# Design review: a minibinder against a Gemmatimonadaceae protein-tyrosine-phosphatase

The target is a protein-tyrosine-phosphatase from Gemmatimonadaceae.

Target sequence: MKLLFICTGNTCRSPLAEAIARKVAIERGMPEIEVASAGTSAWDGAAASDGALLVGLERRLDLGSHRSQQLTRALVDSSDLIFTMGPHHLERVQALGAGDKAFLLTAYPNHGNGGRAISDPMGAELDVYRATADGLESEIRRVFDRLTAGRLPGAQ

Starting binder sequence: SKEERKREWELLIFQFLHRRFPAMTKKELYEFLQSNKEAKESLRDVAEELMRNGKLSKEGQRKFLRLLRLVRKKSEEVKREKERLQ

Backbone model:
């Protein structure tokens, strides 16, 4: 199973989400879950932003190896679930043929009901990056709660 | 121990820097950190704050960002020199 996280530049929100999801997958005994990220308007090969690197360091997440990539149809086709930070990212993923496998990240844990955008922390103070990372972790853990419940017969 | 945890943070920060700035080998990065007192001290201070508190104060944040700036500048110099020699 492959999870794909989408933001605009693939230098902050989605690299953080990718690293968090990889950590949670390991913690939950799901090492077979592959995780990637991409941007709707990304340069290929850019490093994570300084703020993302710092927040990652504090959380023991090594984003130093992250290199941004542009969202493509091939990435959509090869992914099983796609999580977007905002509604406009969701629109872009749908235009590439995602169908029923793409969701606003904050809506997926509630079976597509409700949801809100995860704001871009770029240019803000570090506490905003920390709050973004906290919010991402909270929602991603709820994503894995739903994934785990779907895998276990009678899980409840 | 405190000293072991601090060294672990120093190593983690070193690995971050090498992965972030891959134009430098580990040897080149290490030598730069030994030769640039400000960068060396910033790395140690950041590691100590992370070891004690798990996150950086505003001063620690400035030191980390300064460290990134110093290493980025060195990395660009190394990259330009390697391109000149090709």
């Amino acid at each position: 199973m492959k999870l794909l996280f989408i933001c605009t530049g693939n230098t902050c929100r989605s690299p953080l989400a990718e690293a968090i999801a990889r950590k949670v997958a390991i913690e939950r005994g799901m090492p077979e879950i592959e995780v990637a990220s991409a941007g709707t308007s990304a340069w290929d090969g850019a490093a994570a932003s300084d703020g993302a690197l710092l927040v990652g360091l504090e959380r023991r997440l090594d984003l130093g190896s992250h290199r941004s990539q542009q969202l493509t149809r091939a990435l959509v086709d090869s992914s099983d679930l796609i999580f977007t930070m905002g509604p406009h990212h969701l629109e872009r993923v749908q235009a590439l043929g995602a169908g029923d496998k793409a969701f606003l990240l904050t809506a997926y844990p509630n079976h597509g009901n409700g949801g809100r955008a995860i704001s871009d922390p770029m240019g803000a103070e570090l506490d905003v990056y920390r709050a973004t990372a906290d919010g991402l972790e909270s929602e991603i853990r709820r994503v894995f709660d739903r994934l785990t419940a779907g895998r276990l017969p009678g899980a409840q | 121990s405190k000293e072991e945890r601090k060294r672990e943070w120093e190593l983690l920060i070193f690995q971050f820097l090498h992965r972030r700035f891959p134009a430098m080998t580990k040897k080149e990065l290490y030598e730069f950190l030994q030769s640039n007192k400000e960068a060396k001290e910033s790395l140690r201070d950041v590691a100590e704050e992370l070891m004690r508190n798990g996150k950086l104060s505003k001063e620690g944040q400035r030191k980390f960002l300064r460290l990134l700036r110093l290493v980025r500048k060195k990395s660009e110099e190394v990259k330009r020199e390697k391109e000149r020699l090709q």

Every structure and every effect on binding described here comes from computational prediction, and none has been measured.

## 1. Q15R and L68K

Following Q15R and L68K, the binder is predicted to bind more strongly than the starting design. In helix 4, L68 rests against the target's acidic D50, whereas K68 forms a salt bridge with it and also lies against target L53. In helix 1, Q15 has no stable contact and R15 only grazes target D62.

The salt bridge is the likelier cause, though neither substitution is tested alone. Binder R19 loses a backbone hydrogen bond to target R67. Both substitutions carry forward into the template, the best design so far.

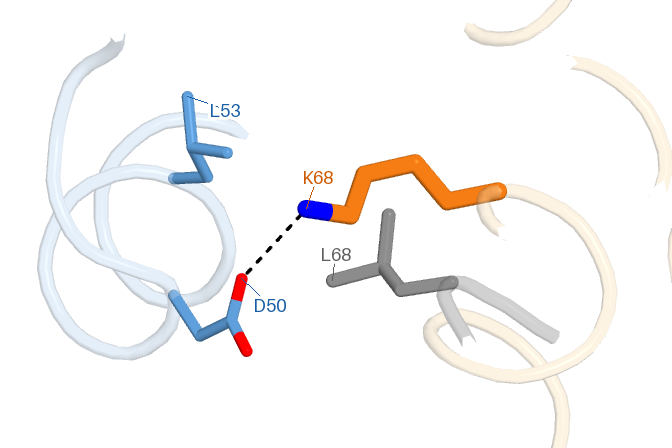
Close-up of L68K beside target D50 and L53, with the old side chain gray, the new one orange and target residues blue. The close-ups each come from a single predicted structure, whose polar contacts are dashed; the text goes by what most predictions agree on, which may be fewer bonds.

## 2. Q61S

The main point about Q61S is that it leaves the predicted interaction about where it was. Q61, in binder helix 4, touches target L54 and L126, and the shorter serine reaches only L54. The contact with L126 therefore seems to contribute little. The template keeps Q61.

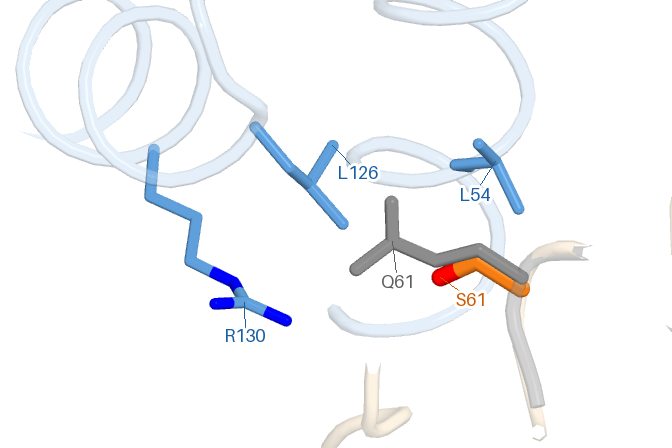
Close-up of Q61S with target L54, L126 and R130.

## 3. F64N

In modelled binding, the F64N variant is impaired. The phenylalanine in helix 4 covers target L54 and L57, while asparagine retains only L54. Binder F16 also shifts, leaving target L53 and G64 for L61. A small polar amide is probably a poor cover for these leucines, and F64 stays.

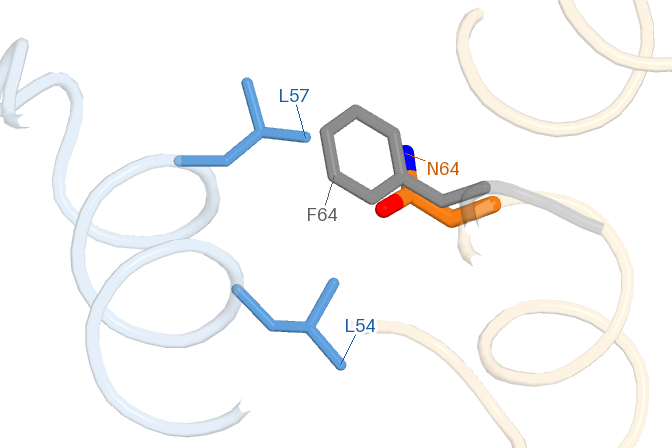
Close-up of F64N with target L54 and L57.

## 4. L65F

The verdict on L65F is that it is predicted to bind far worse than the template. Both side chains reach from helix 4 to target D50 and L54, so the local contacts do not explain the drop. Elsewhere, binder R20 loses its contact with target G64 and its backbone hydrogen bond to target R67, while binder R19 picks up G64. The larger ring may disturb how the binder sits. L65 is retained.

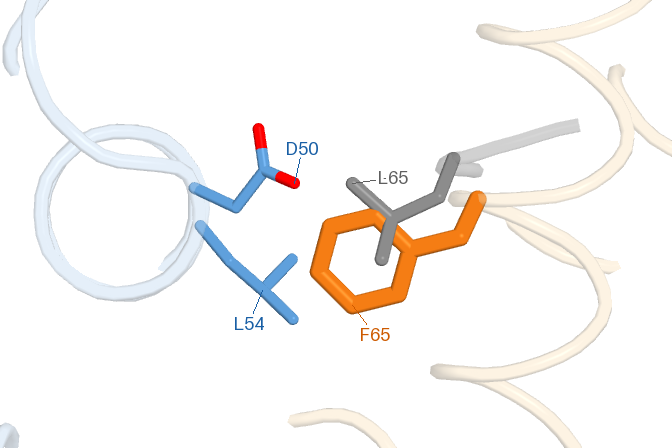
Close-up of L65F with target D50 and L54.

## 5. I13T and L50M

Against the target, the form carrying I13T and L50M is predicted to perform worse than the template. I13 in helix 1 and L50 in helix 3 both lean on target L57. Threonine scarcely reaches it, and methionine keeps only the contact with target E58. Reduced cover of L57 is a plausible cause, but the cost cannot be assigned to either substitution. Neither is kept.

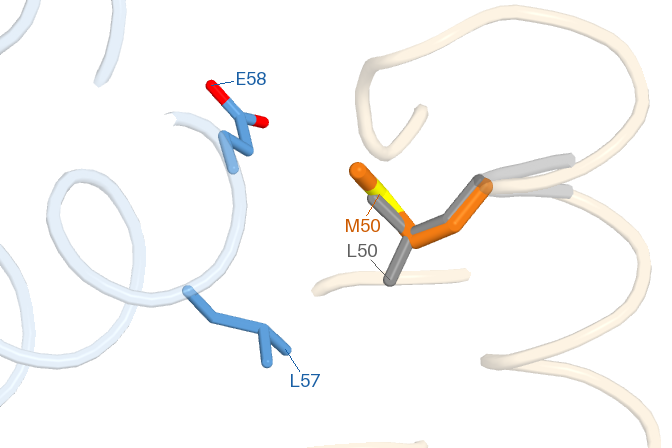
Close-up of L50M with target L57 and E58.

## 6. R19E and K58Q

There is reason to expect that R19E with K58Q makes binding much weaker. R19, in helix 1, forms a salt bridge with target D62 and a hydrogen bond to target S65. Glutamate still touches this loop, but loses those bonds and puts a negative charge beside D62.

Binder position 58, in helix 4, only brushes target E125 as either residue. The charge reversal thus probably dominates, although it is not isolated. The template is unchanged.

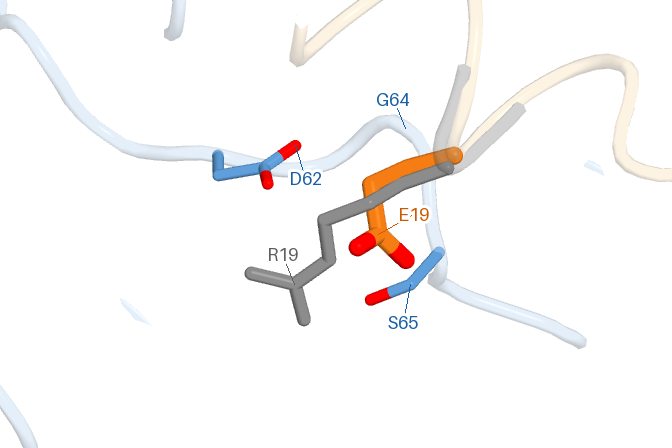
Close-up of R19E with target D62, G64 and S65.

## 7. L12F

Following L12F, the binder is expected to hold the target more tightly. L12, in helix 1, touches only target R60, while phenylalanine extends across target L57, R60, L61 and D62. The broad ring appears to suit the surface where the target's helix turns into a loop, offering a flat face to leucines and to the arginine side chain. F12 joins the template.

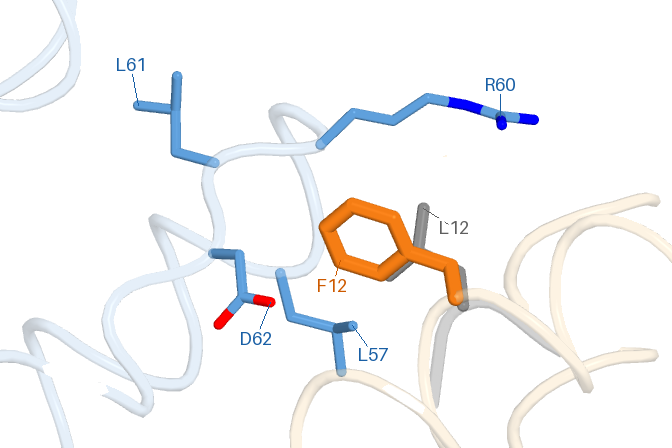
Close-up of L12F with target L57, R60, L61 and D62.

## 8. L50K

The thing to know about L50K is that it greatly weakens the modelled interaction. Lysine stays against target E58 and adds a hydrogen bond to its backbone, but gives up target L57. Binder W9 also loses L57, and binder F12 loses target L61. The polar bond apparently cannot replace the hydrophobic packing, consistent with the earlier variant containing L50M. L50 stays.

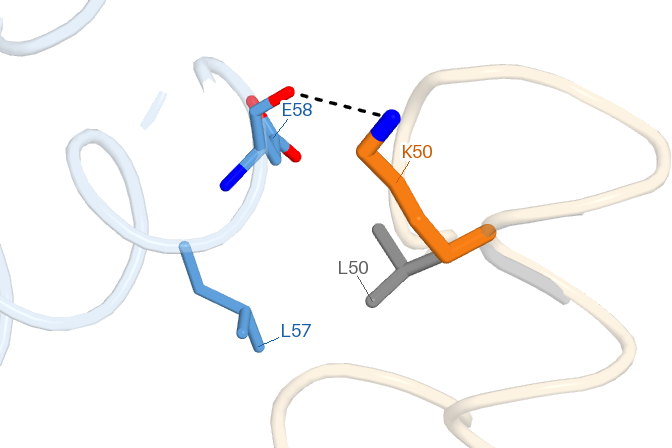
Close-up of L50K with target L57 and E58.

## 9. F12Q

In terms of predicted binding, the F12Q variant is severely impaired. Glutamine touches target R60 and hydrogen-bonds to it, but the ring's contacts with target L57, L61 and D62 disappear. Binder F16 also loses D62, and a contact gained between binder I13 and target L57 does not compensate. Broad packing seems to be worth more here than a hydrogen bond, and the template keeps F12.

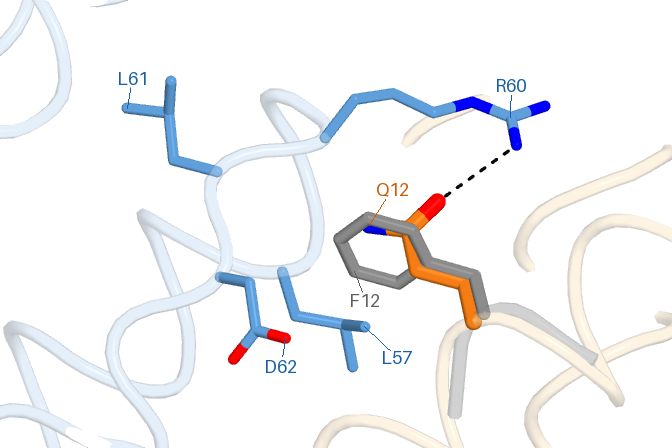
Close-up of F12Q with target L57, R60, L61 and D62.

## 10. L65M

The L65M variant comes down to this: it is predicted to bind worse. Methionine meets target D50 and L54 just as leucine does, so the contacts offer no explanation. Taken with L65F, the result suggests that hydrophobicity is not enough and that leucine's compact, branched shape matters. L65 remains.

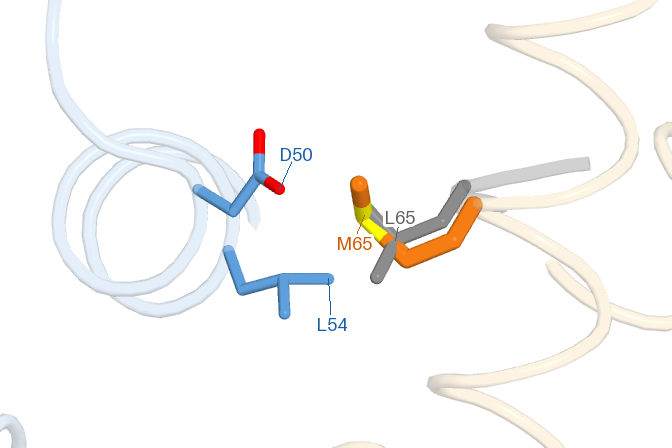
Close-up of L65M with target D50 and L54.

## 11. W9Q and L65K

Against the target, the W9Q and L65K form is computed to perform far worse than the template. W9, in helix 1, lies on target L57 and R60, whereas glutamine offers only a hydrogen bond to R60. K65 leaves target D50, despite the opposite charge, and hardly reaches target L54.

Binder F12 loses target L61 and binder L50 loses target L57, although binder F16 gains L57. Thinner hydrophobic packing at both substituted sites may be responsible, in unknown shares. Neither substitution is kept.

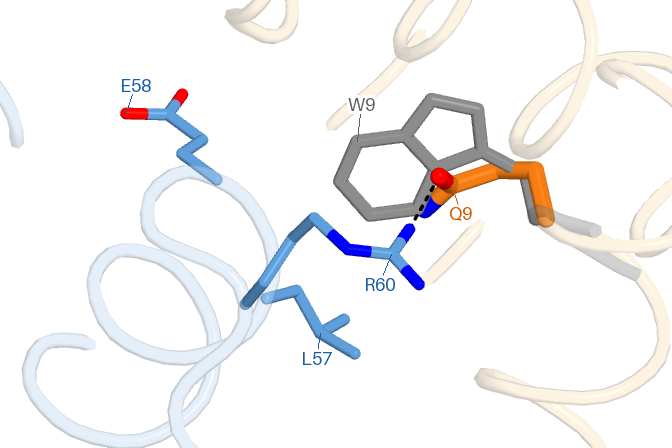
Close-up of W9Q with target L57, E58 and R60.

## 12. K55E

K55E can be expected to make binding neither stronger nor weaker. This binder loop residue lies against target E58 and R130 as either lysine or glutamate. With an acid and a base both nearby, the site may have little net preference for charge, unlike the site facing binder R19. The template retains K55.

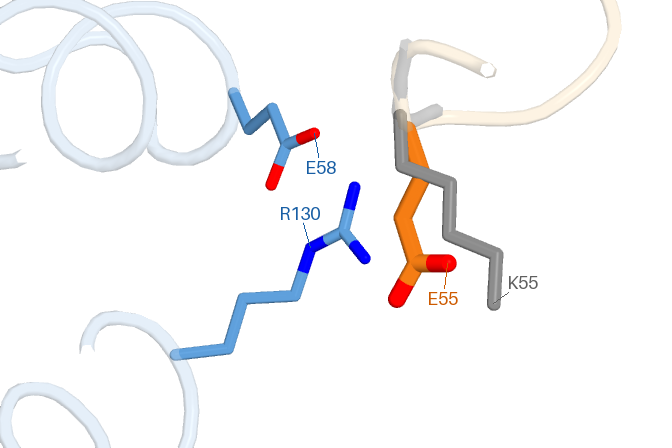
Close-up of K55E with target E58 and R130.

## 13. W9Q and K55Y

Following W9Q and K55Y, predicted binding is weaker. Q9 again trades packing against target L57 and R60 for a hydrogen bond to R60, while Y55 preserves the contacts with target E58 and R130. Binder L50 again loses target L57 as binder F16 gains it, and binder R19 recovers its backbone hydrogen bond to target R67.

Suspicion falls on W9Q, since both variants containing it decline, but it is never tested alone. The template stays as it is.

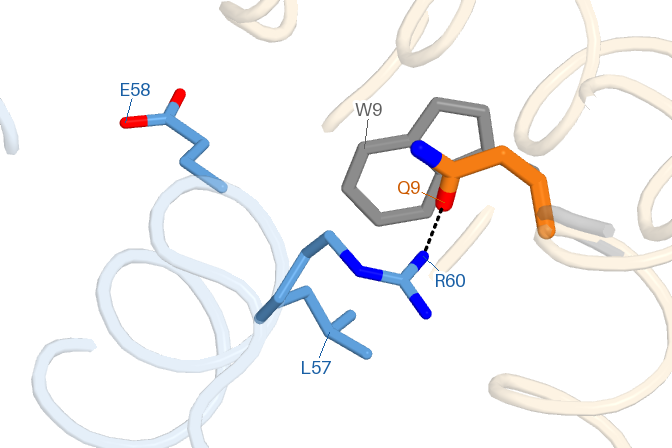
Close-up of W9Q with target L57, E58 and R60.

## 14. R15H

What matters about R15H is that it leaves the computed interaction essentially alone. R15 only skims target D62, and histidine makes no lasting contact. This indifference supports the inference that L68K supplies most of the gain in the first variant. R15 stays in the template.

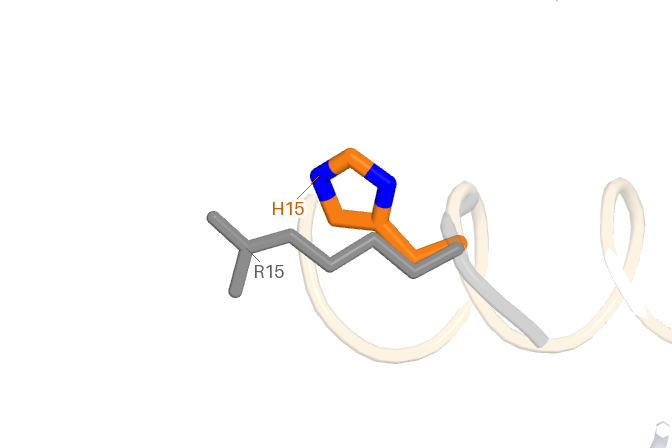
Close-up of R15H, with no target residue near enough to be drawn.

## 15. Q61I

As far as predicted binding goes, the Q61I variant is about unchanged. Isoleucine keeps glutamine's contacts with target L54 and L126, while binder L65 slips off L54. A more hydrophobic side chain brings no evident benefit, even facing leucines. Q61 is retained.

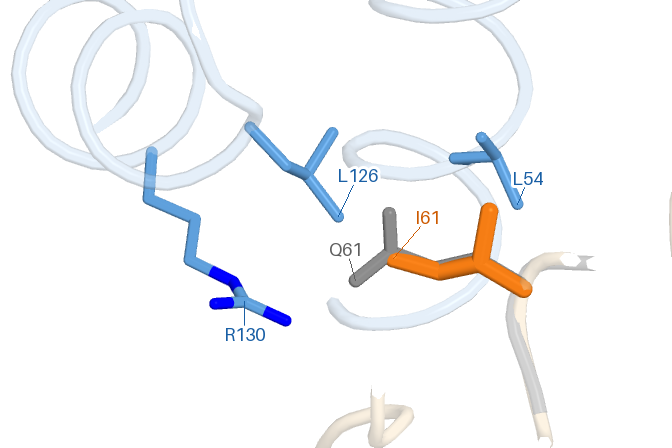
Close-up of Q61I with target L54, L126 and R130.

## 16. R20L

The upshot for R20L is that it is predicted to bind better. R20, in helix 1, touches target A47 and G64 but holds its positive charge near target R67. Leucine exchanges A47 for target L53, keeps the backbone hydrogen bond to R67 and adds a bond between its own backbone and that of G64.

Binder F16 gains target L57 and L63, and binder R19 regains its backbone hydrogen bond to R67. In return, binder W9 loses target L57, and binder F12 loses target L61 and D62. Relief of repulsion and the new packing probably outweigh those losses. L20 enters the template.

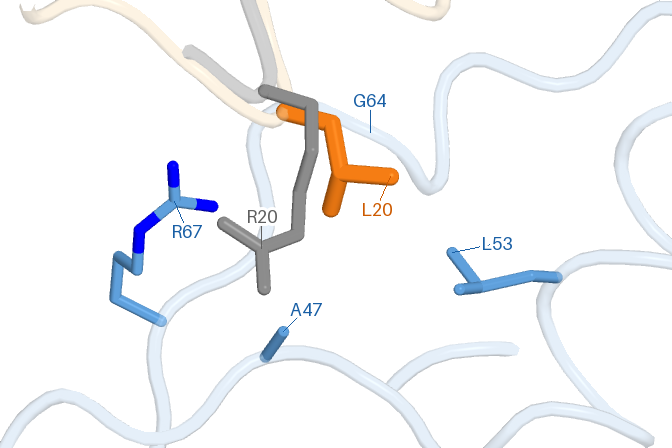
Close-up of R20L with target A47, L53, G64 and R67.

## 17. Q61L

Against the target, the Q61L form is expected to perform worse than the template. Leucine keeps target L54 but loses L126. Binder L65 also loses L54, and binder F16 comes off target L57 and L63.

On earlier templates, Q61S tolerates losing L126 and Q61I tolerates the change at L65, so neither alone is a convincing cause. Their combination, or the shift at F16, may account for the decline. Q61 stays.

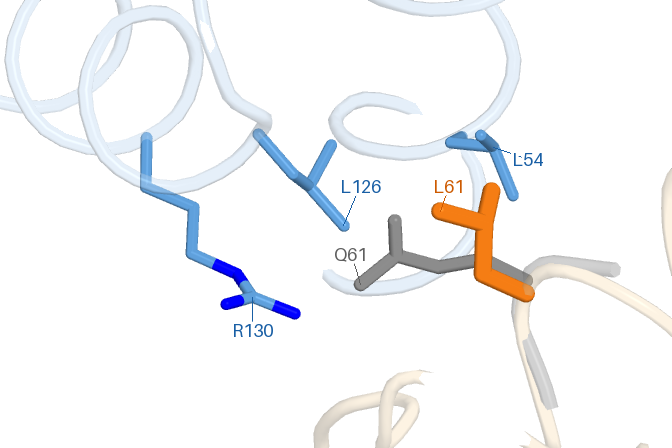
Close-up of Q61L with target L54, L126 and R130.

## 18. F12H and F21R

There is reason to expect that F12H with F21R leaves binding about as strong as before. Histidine stays against target R60 and replaces packing on target L57 with a hydrogen bond to its backbone. Binder position 21, in a loop, makes only glancing contact with target R67 either way.

Set beside F12Q, this suggests that a flat ring is the useful feature at position 12, though the template differs and F21R could mask a cost. Neither substitution is adopted.

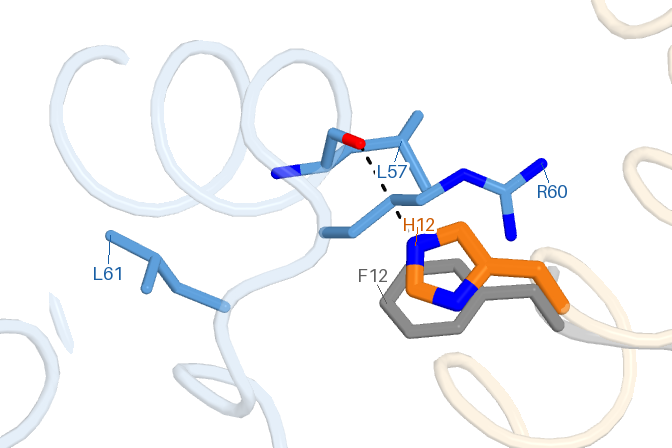
Close-up of F12H with target L57, R60 and L61.

## The final design

The best design overall is variant 16, which carries L12F, Q15R, R20L and L68K. It is predicted to bind far better than the starting design, and its interface is modelled with confidence.

Final binder sequence: SKEERKREWELFIFRFLHRLFPAMTKKELYEFLQSNKEAKESLRDVAEELMRNGKLSKEGQRKFLRLKRLVRKKSEEVKREKERLQ

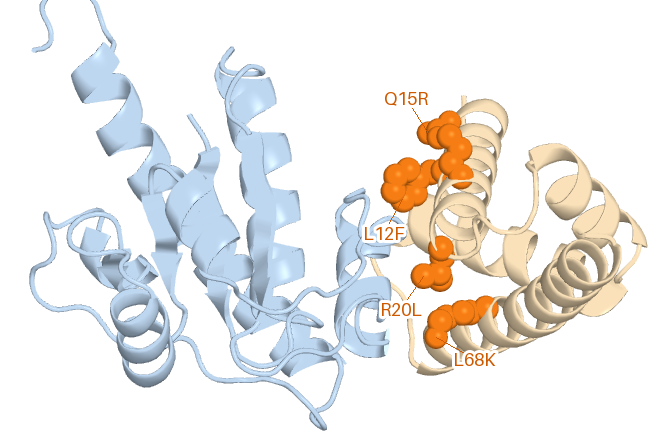
The whole final complex, with the target pale blue, the binder pale orange and the side chains that differ from the start shown as orange spheres.

## What this target wants from a binder

The predictions favor hydrophobic cover over target L53, L54 and L57. On the binder, that means a ring at position 12, phenylalanine at 64, and leucine at 20, 50 and 65. W9 and I13 look worth keeping, on the evidence of paired substitutions. Binder F16 also covers this patch, and binder L56 makes backbone hydrogen bonds to target E58 and R130, but neither is varied.

Around the patch, the predictions favor positive side chains opposite the target's aspartates: binder R19 at D62 and binder K68 at D50, each again judged from a paired substitution. Binder positions 15 and 55 appear tolerant, and 61 accepts serine or isoleucine, though leucine fares worse in the final template.

The predictions argue against placing like charges near target D62 or R67, reshaping binder L65, and trading packing on the target's leucines for a polar side chain without a ring, even one that gains a hydrogen bond.